A tyrosine on one of the target's helices is the most distinctive residue of this site, with much of the starting nanobody's CDR3 loop gathered around it. The target is a cyclic-phosphate processing receiver domain-containing protein from Erysipelotrichales, possibly just one domain of it. Nothing here is measured: every structure and every effect on binding comes from a predictive model.

Target sequence: MKKIFVDDKRTFSAAKKYGYNCVRTYQQCITLLSVFKDIDAINLDYDLGGEETGLDILIYMKQNNIKVREIYIHSTHLEGVKEMEKFIKYNFKDVDYLYCPYSE

Starting nanobody: QVQLVESGGGLVQAGDSLRLSCAASGRTSSIFAMAWFRQAPGKEREFVAAIKWHFDRTYYADSVRGRFTISKDNAKNTVNLRMNSLKSEDTAIYYCAALLDPLAPDVGYEEDYDYWGQGTQVTVSS

A model of the two together, with the target as the first chain:
């Protein structure tokens, strides 16, 4: 399975246990998406430590027709999560979504 | 803590149908997925079917696809396995299992499951 976990700070030990491809930045994430193009799952943070956010990753995925089956959001940034959820609702209609805030 | 209790096992003839149920109790709101595994005599335990609780997305081993149907009852926190067209090869102890961690999107790996029932015997005679 092709799975991506995006977080600029959190340890990757749990995500790697489950076979996620783990990345720290927006640029690393879109580079990986450009290679895969069809993924089983992506698990997003909102704040990525730079100018771009988890929302920008979702926008990239839509603009570049990246196929995804499941989207997860683990961010505790409530306003960012609301923006991402709205984008997913309107742009990823056949995709399963779950909000799973990951406690630090 | 989650407790799982299987029921519905028994002795049946080849070609018959059987329905297994698994009732979950305790902290069931934490459940991400529920699955059935089985272990035939002298064999390793193997995946049969799973359902992701929040998505209603179902998964089947190739050996049972088209014959078995997994479903859930949210009101009763119960997962069911309807087994049609049973074969002698389906003889096994059937185990219910619960997976809590949403980071585990592949539901076929038994080592990722956190809670297990005691098992219920299904015997299919020819």
């Amino acid at each position: 399975m092709k799975k991506i976990f995006v977080d600029d700070k959190r340890t990757f030990s749990a995500a790697k246990k489950y076979g996620y491809n783990c990345v720290r930045t927006y640029q690393q994430c879109i580079t990986l998406l450009s290679v895969f193009k069809d993924i089983d799952a992506i698990n997003l943070d909102y704040d990525l430590g730079g100018e771009e956010t988890g929302l920008d990753i979702l926008i990239y995925m839509k603009q570049n027709n990246i196929k995804v089956r499941e989207i997860y959001i683990h961010s505790t940034h409530l306003e960012g999560v609301k923006e991402m959820e709205k984008f997913i609702k309107y742009n990823f209609k056949d995709v399963d979504y779950l909000y799973c805030p990951y406690s630090e | 803590q989650v407790q799982l209790v299987e029921s519905g096992g028994g002795l049946v003839q080849a070609g018959d149908s059987l329905r297994l149920s698994c009732a979950a109790s305790g902290r069931t709101s934490s459940i991400f997925a529920m699955a059935w595994f089985r272990q035939a005599p002298g064999k390793e335990r193997e995946f049969v079917a799973a359902i992701k609780w929040h998505f209603d997305r179902t998964y089947y081993a190739d050996s049972v696809r088209g014959r078995f149907t997994i479903s859930k009852d949210n009101a009763k926190n119960t997962v069911n396995l309807r087994m049609n067209s049973l074969k002698s090869e389906d003889t096994a102890i059937y185990y219910c299992a619960a997976l809590l961690d949403p980071l585990a999107p592949d539901v076929g790996y038994e080592e990722d499951y956190d809670y297990w029932g005691q098992g219920t015997q299904v015997t299919v005679s020819s």

Both chains are numbered sequentially, without an antibody numbering scheme. The tyrosine is target Y18, touched by binder D101, L103, A104 and D112. CDR3 also reaches target M1, K3, Y20 and C100. CDR2 covers neighbouring strands, where binder F55 lies across target Y72 and L98, and binder K52 and R57 face the acidic pair E70 and D96. All edits are to the binder, and each candidate is compared with the baseline, the best design up to that point.

## Candidate 1: positions 101 and 108

D101→N and G108→D, both in CDR3, give a predicted loss, and the baseline stays. Binder D101 hydrogen bonds to target Y18, while G108 has no lasting contact. Asparagine keeps aspartate's shape without its charge, and replacing glycine restricts the backbone. The model cannot place this variant reliably, so the cause remains open.

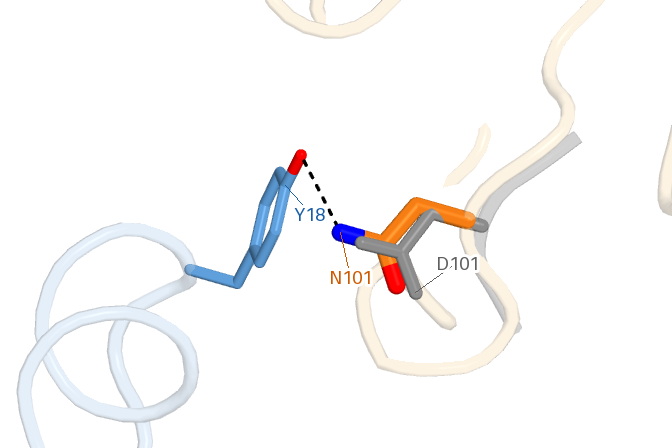
D101→N beside target Y18, with the old side chain in gray, the new one in orange and the target in blue. Each close-up shows one of several predicted models, with close polar atoms joined by dashes; a bond that most other predictions lack is treated as absent in the text.

## Candidate 2: positions 56 and 101

With D56→G in CDR2 and D101→N in CDR3, the nanobody is predicted to bind worse, and neither edit is kept. Binder D56 does not steadily touch the target, but glycine there could loosen the loop between F55 and R57. No dependable pose emerges, and the asparagine's own effect cannot be separated from its partner's.

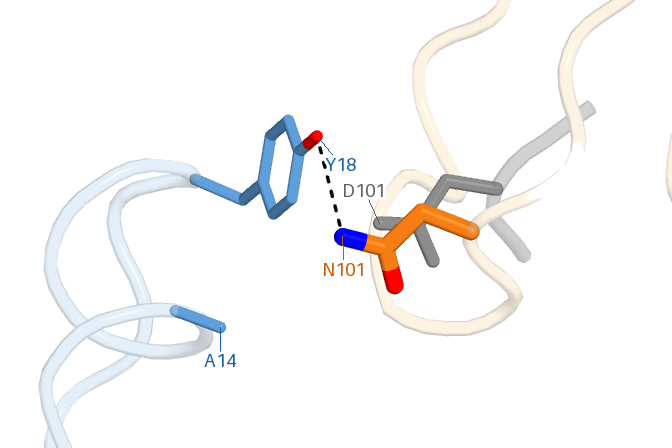
D101→N with target A14 and Y18.

## Candidate 3: positions 55 and 103

F55→Y with L103→I is inferior by the score and is dropped. Binder F55 spans target E70, Y72, D96, Y97 and L98. Binder L103 nestles among target F5, A14, Y18, Y20 and Y102, and its backbone hydrogen bonds to Y20. Isoleucine branches closer to the backbone and may fit this aromatic pocket poorly, although the uncertain pose leaves that an inference.

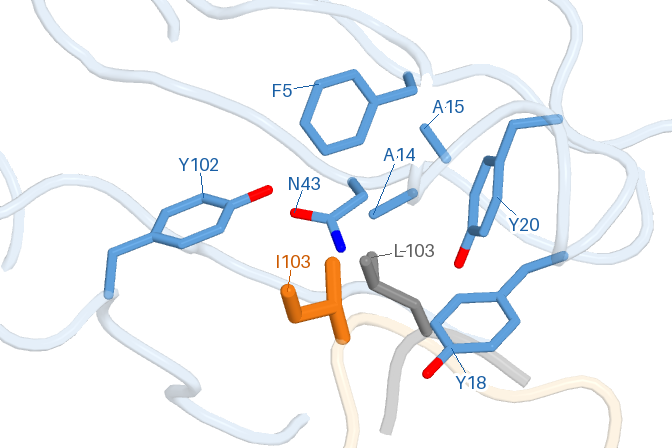
L103→I among target F5, A14, Y18, Y20 and Y102.

## Candidate 4: positions 54 and 103

The candidate carrying H54→M and L103→V is less likely to bind, by the model, so the starting design remains the baseline. Binder H54 rests against target L98, a reasonable neighbour for methionine. Valine is shorter than leucine and might leave the aromatic pocket underfilled. No reliable complex is available to check either idea.

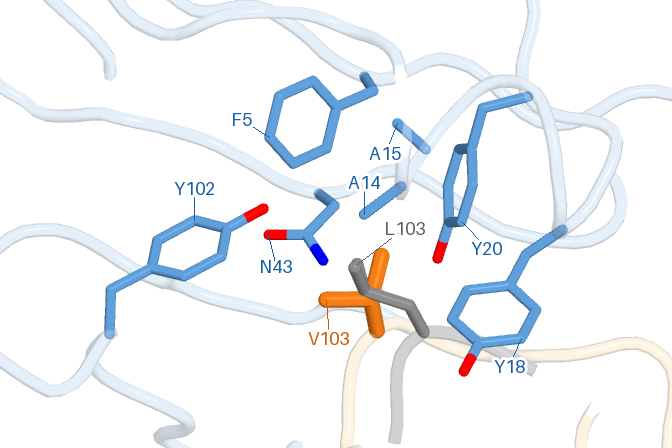
L103→V with target F5, A14, Y18, Y20 and Y102 around it.

## Candidate 5: positions 54 and 105

H54→A and P105→V bring a large predicted gain, and both enter the baseline. Alanine retains histidine's contact with target L98. In CDR3, proline lies against target K3 and Y20, whereas valine keeps K3 and exchanges Y20 for Y72. CDR3 thus reaches a ring that binder F32 and F55 already touch, perhaps joining the loops into one nonpolar patch. Removing proline also frees the backbone. Neither edit can be credited alone.

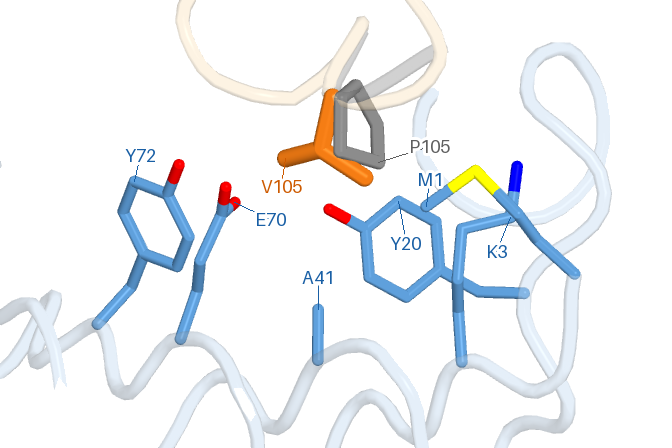
P105→V near target K3, Y20 and Y72.

## Candidate 6: positions 52 and 101

After K52→R and D101→E, the design is predicted to bind much worse, and the baseline holds. Binder K52 forms a salt bridge with target E70, and D101 hydrogen bonds to target Y18. Both edits preserve charge but lengthen the side chain, and the model no longer settles on a pose. Reach and shape may matter here as well as charge.

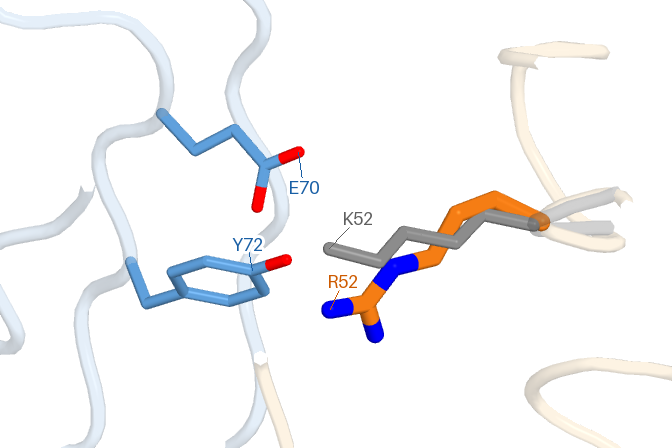
K52→R near target E70 and Y72, with the variant laid onto the earlier design's pose.

## Candidate 7: positions 57 and 102

R57→K together with P102→G produces a large predicted loss and is discarded. Arginine pairs with target D96, and lysine pairs with both D96 and E70, so the salt bridges alone do not explain the result. Binder P102 sits against target C100, but glycine only grazes target Y20 and Y72. Meanwhile binder F55 loses target E70, and V105 picks up target A41. Giving up proline's rigid ring may let CDR3 shift unfavourably.

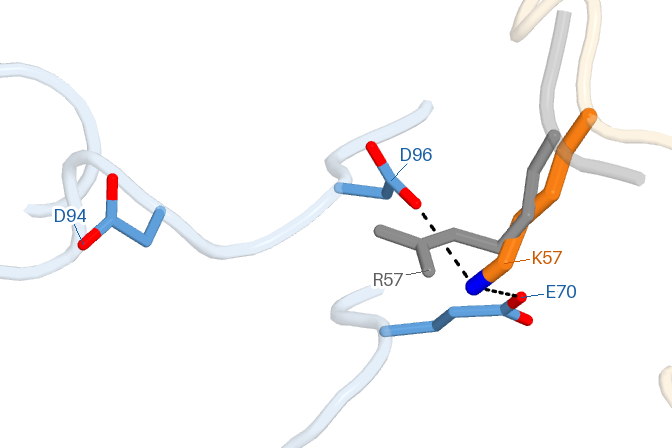
R57→K with target E70, D94 and D96.

## Candidate 8: positions 54 and 55

By the score, A54→I with F55→D is far inferior, and the baseline is unchanged. Both binder positions touch target L98 beforehand, and the variant cannot be positioned with confidence. Aspartate removes a broad aromatic surface and would bring negative charge close to target E70 and D96, which makes it the likelier cause.

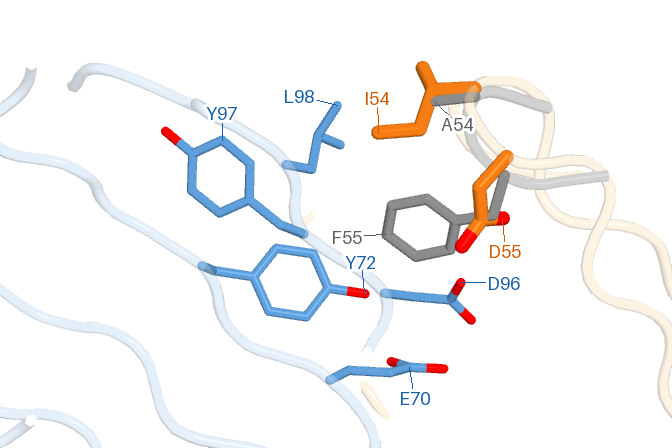
F55→D and A54→I, laid onto the earlier design's pose, with target E70, Y72, D96, Y97 and L98.

## Candidate 9: positions 54 and 55

A54→F and F55→Y leave predicted binding about level, and are not adopted. Phenylalanine touches target L98 as alanine does, so position 54 can hold a large residue. Tyrosine stays against target D96 and L98 and hydrogen bonds to E70 and Y72, but loses Y97. The new bonds may merely offset the lost packing. Tolerance of tyrosine here also shifts suspicion in candidate 3 toward L103→I.

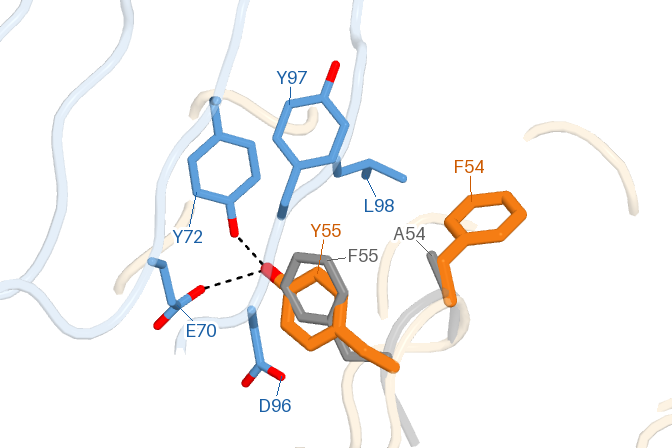
F55→Y and A54→F facing target E70, Y72, D96, Y97 and L98.

## Candidate 10: positions 105 and 106

V105→I and D106→M make the nanobody far less likely to bind, by the model, and both are rejected. Binder V105 fits against target K3 and Y72, and D106 against target M1. Isoleucine's extra carbon might crowd that space, or the loop might depend on a polar residue at 106. The pose is too uncertain to distinguish these possibilities.

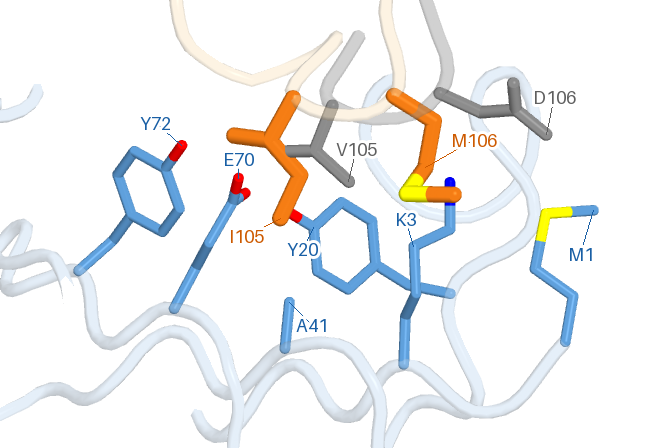
V105→I and D106→M near target M1, K3, Y20 and Y72.

## Candidate 11: positions 52 and 54

A large predicted loss follows K52→R and A54→L, leaving the baseline in place. With no trustworthy pose, the fate of the contacts with target E70 and L98 is unknown. Position 54 has already accommodated phenylalanine, whereas arginine at 52 recurs from candidate 6. This suggests that its broad guanidinium group suits the approach to E70 less well than lysine's compact tip.

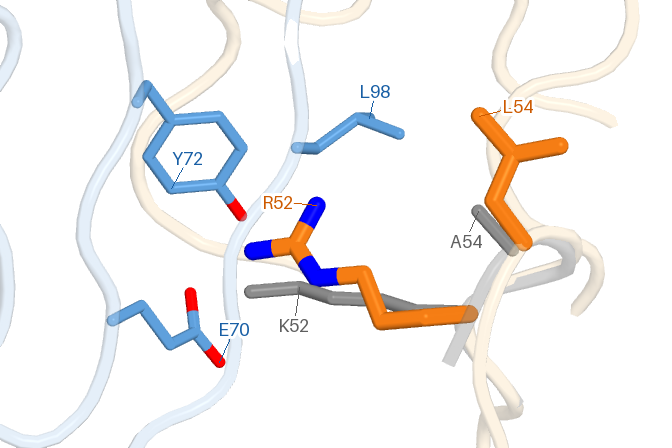
K52→R and A54→L with target E70, Y72 and L98, the variant laid onto the earlier design's pose.

## Candidate 12: positions 104 and 112

The pair A104→L and D112→E is predicted to bind far worse and is set aside. Both original CDR3 residues lie against target Y18, and both replacements are larger. The model finds no convincing placement, which would be consistent with little spare room around the tyrosine.

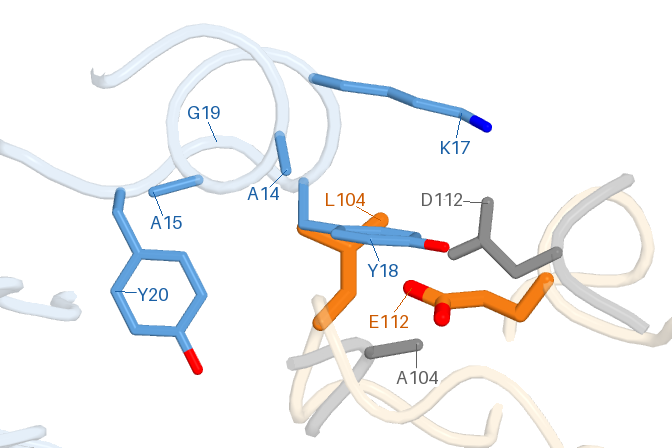
A104→L and D112→E, laid onto the earlier design's pose, near target A14, K17, Y18 and Y20.

## Candidate 13: positions 102 and 103

Combining P102→A with L103→V yields a design much inferior by the score, so the baseline stands. The edits shrink adjacent binder residues, one against target C100 and the other in the pocket lined by target F5, Y18 and Y20. The resulting pose is unreliable. Both the stiffness and the filling of this CDR3 segment plausibly suffer.

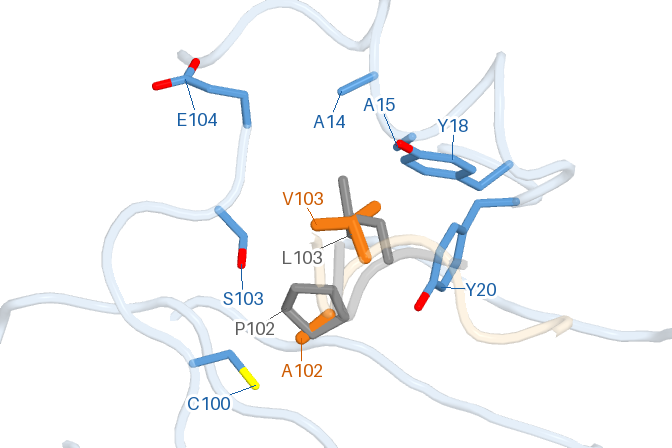
L103→V and P102→A with target A14, Y18, Y20 and C100.

## Candidate 14: positions 59 and 101

With Y59→I and D101→N, the design is predicted to bind better and becomes the baseline. Binder Y59 gives up its hydrogen bond to target E70, and isoleucine makes no lasting contact. N101 still touches target Y18, without aspartate's hydrogen bond. These lost bonds do not explain a gain, though in the new baseline binder R57 engages target E70 as well as D96 and hydrogen bonds to the backbone of R69. D101→N also appears in two losing candidates, so its value may depend on the accompanying edits.

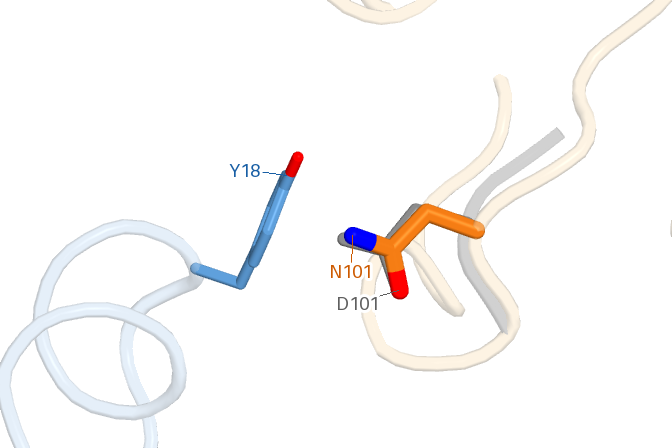
D101→N next to target Y18.

## Candidate 15: positions 55 and 112

F55→W and D112→M lead to a large predicted loss and are not carried forward. Tryptophan's double ring may be too wide for the surface formed by target E70, Y72 and L98, while methionine replaces a short acid beside target Y18. The model cannot dock the variant convincingly, and either edit could be responsible.

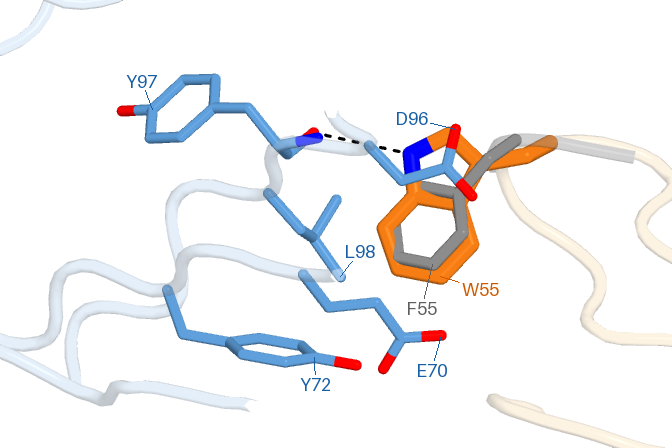
F55→W with target E70, Y72, D96, Y97 and L98.

## Candidate 16: positions 29 and 109

For S29→F in CDR1 and Y109→P in CDR3, the score is essentially unchanged, and the baseline is retained. Neither position steadily touches the target before or after, which probably explains the tolerance. Elsewhere, binder K52 and R57 come close to the like charge of target R69, with R57 resting against it, at no evident net cost.

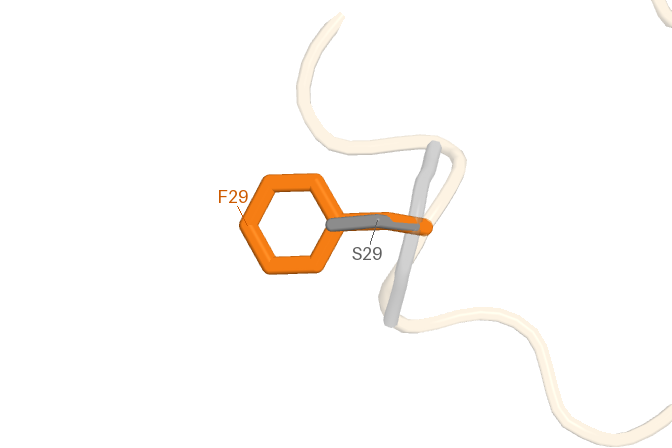
S29→F, with no target residue close enough to be drawn.

## Candidate 17: positions 57 and 101

Introducing R57→Y and N101→M makes binding much less likely, by the model, and neither edit survives. Tyrosine cannot reproduce arginine's salt bridges to target E70 and D96, and methionine puts a longer, nonpolar chain beside target Y18. The lost charge pairing is a reasonable explanation, but no firm pose supports it.

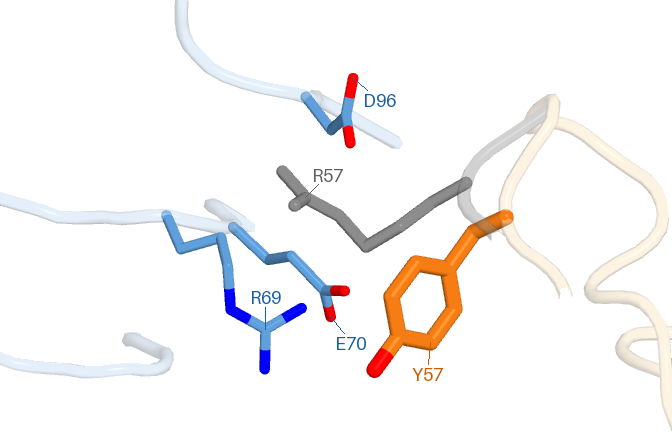
R57→Y near target R69, E70 and D96.

## Candidate 18: positions 57 and 106

R57→K with D106→F is predicted to bind far worse, and the baseline stays. Lysine keeps both salt bridges but loses arginine's packing against target E70 and its hydrogen bond to the R69 backbone. Phenylalanine touches target M1, as aspartate does. Binder K52 also loses its packing against E70, while binder A104 gains a backbone hydrogen bond to target K3 and V105 reaches target A41. Taken with candidate 7, this suggests that arginine offers more than its charge.

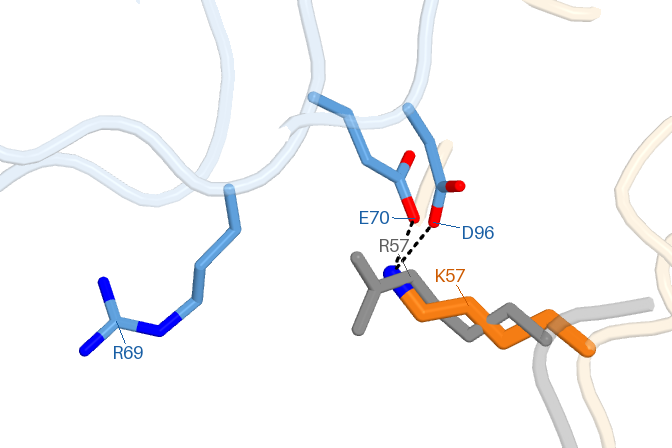
R57→K with target R69, E70 and D96.

## What the target asks of a binder

The best design is candidate 14, which carries H54→A, Y59→I, D101→N and P105→V. It is predicted to bind far better than the starting nanobody, with moderate confidence in the modelled interface.

Final sequence: QVQLVESGGGLVQAGDSLRLSCAASGRTSSIFAMAWFRQAPGKEREFVAAIKWAFDRTIYADSVRGRFTISKDNAKNTVNLRMNSLKSEDTAIYYCAALLNPLAVDVGYEEDYDYWGQGTQVTVSS

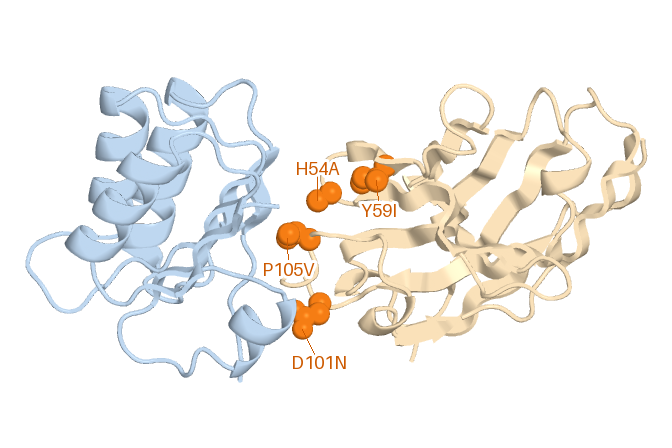
The final complex, with the target in pale blue, the binder in pale orange and the side chains that differ from the start as orange spheres.

Because every candidate carries two edits, preferences at single positions remain inferences. In CDR3, the predictions favor leucine at 103 for the pocket of target F5, A14, Y18, Y20 and Y102, proline at 102 against target C100, and valine at 105 between target K3 and Y72. Around target Y18 they favor compact binder residues, namely N101, A104 and D112, with no need for a hydrogen bond from position 101. Aspartate remains the preferred residue at 106, beside target M1.

On the strands, they favor a single aromatic ring at binder position 55, alongside F32, to cover target Y72 and L98. The acidic pair E70 and D96 is best met by lysine at 52 and arginine at 57. Position 54 accepts alanine or, with tyrosine at 55, phenylalanine, and position 59 need not touch the target.

The edits to avoid, by these predictions, are an acid or tryptophan at 55, isoleucine or valine at 103, loss of the proline at 102, longer side chains around target Y18, and swaps between lysine and arginine at 52 or 57.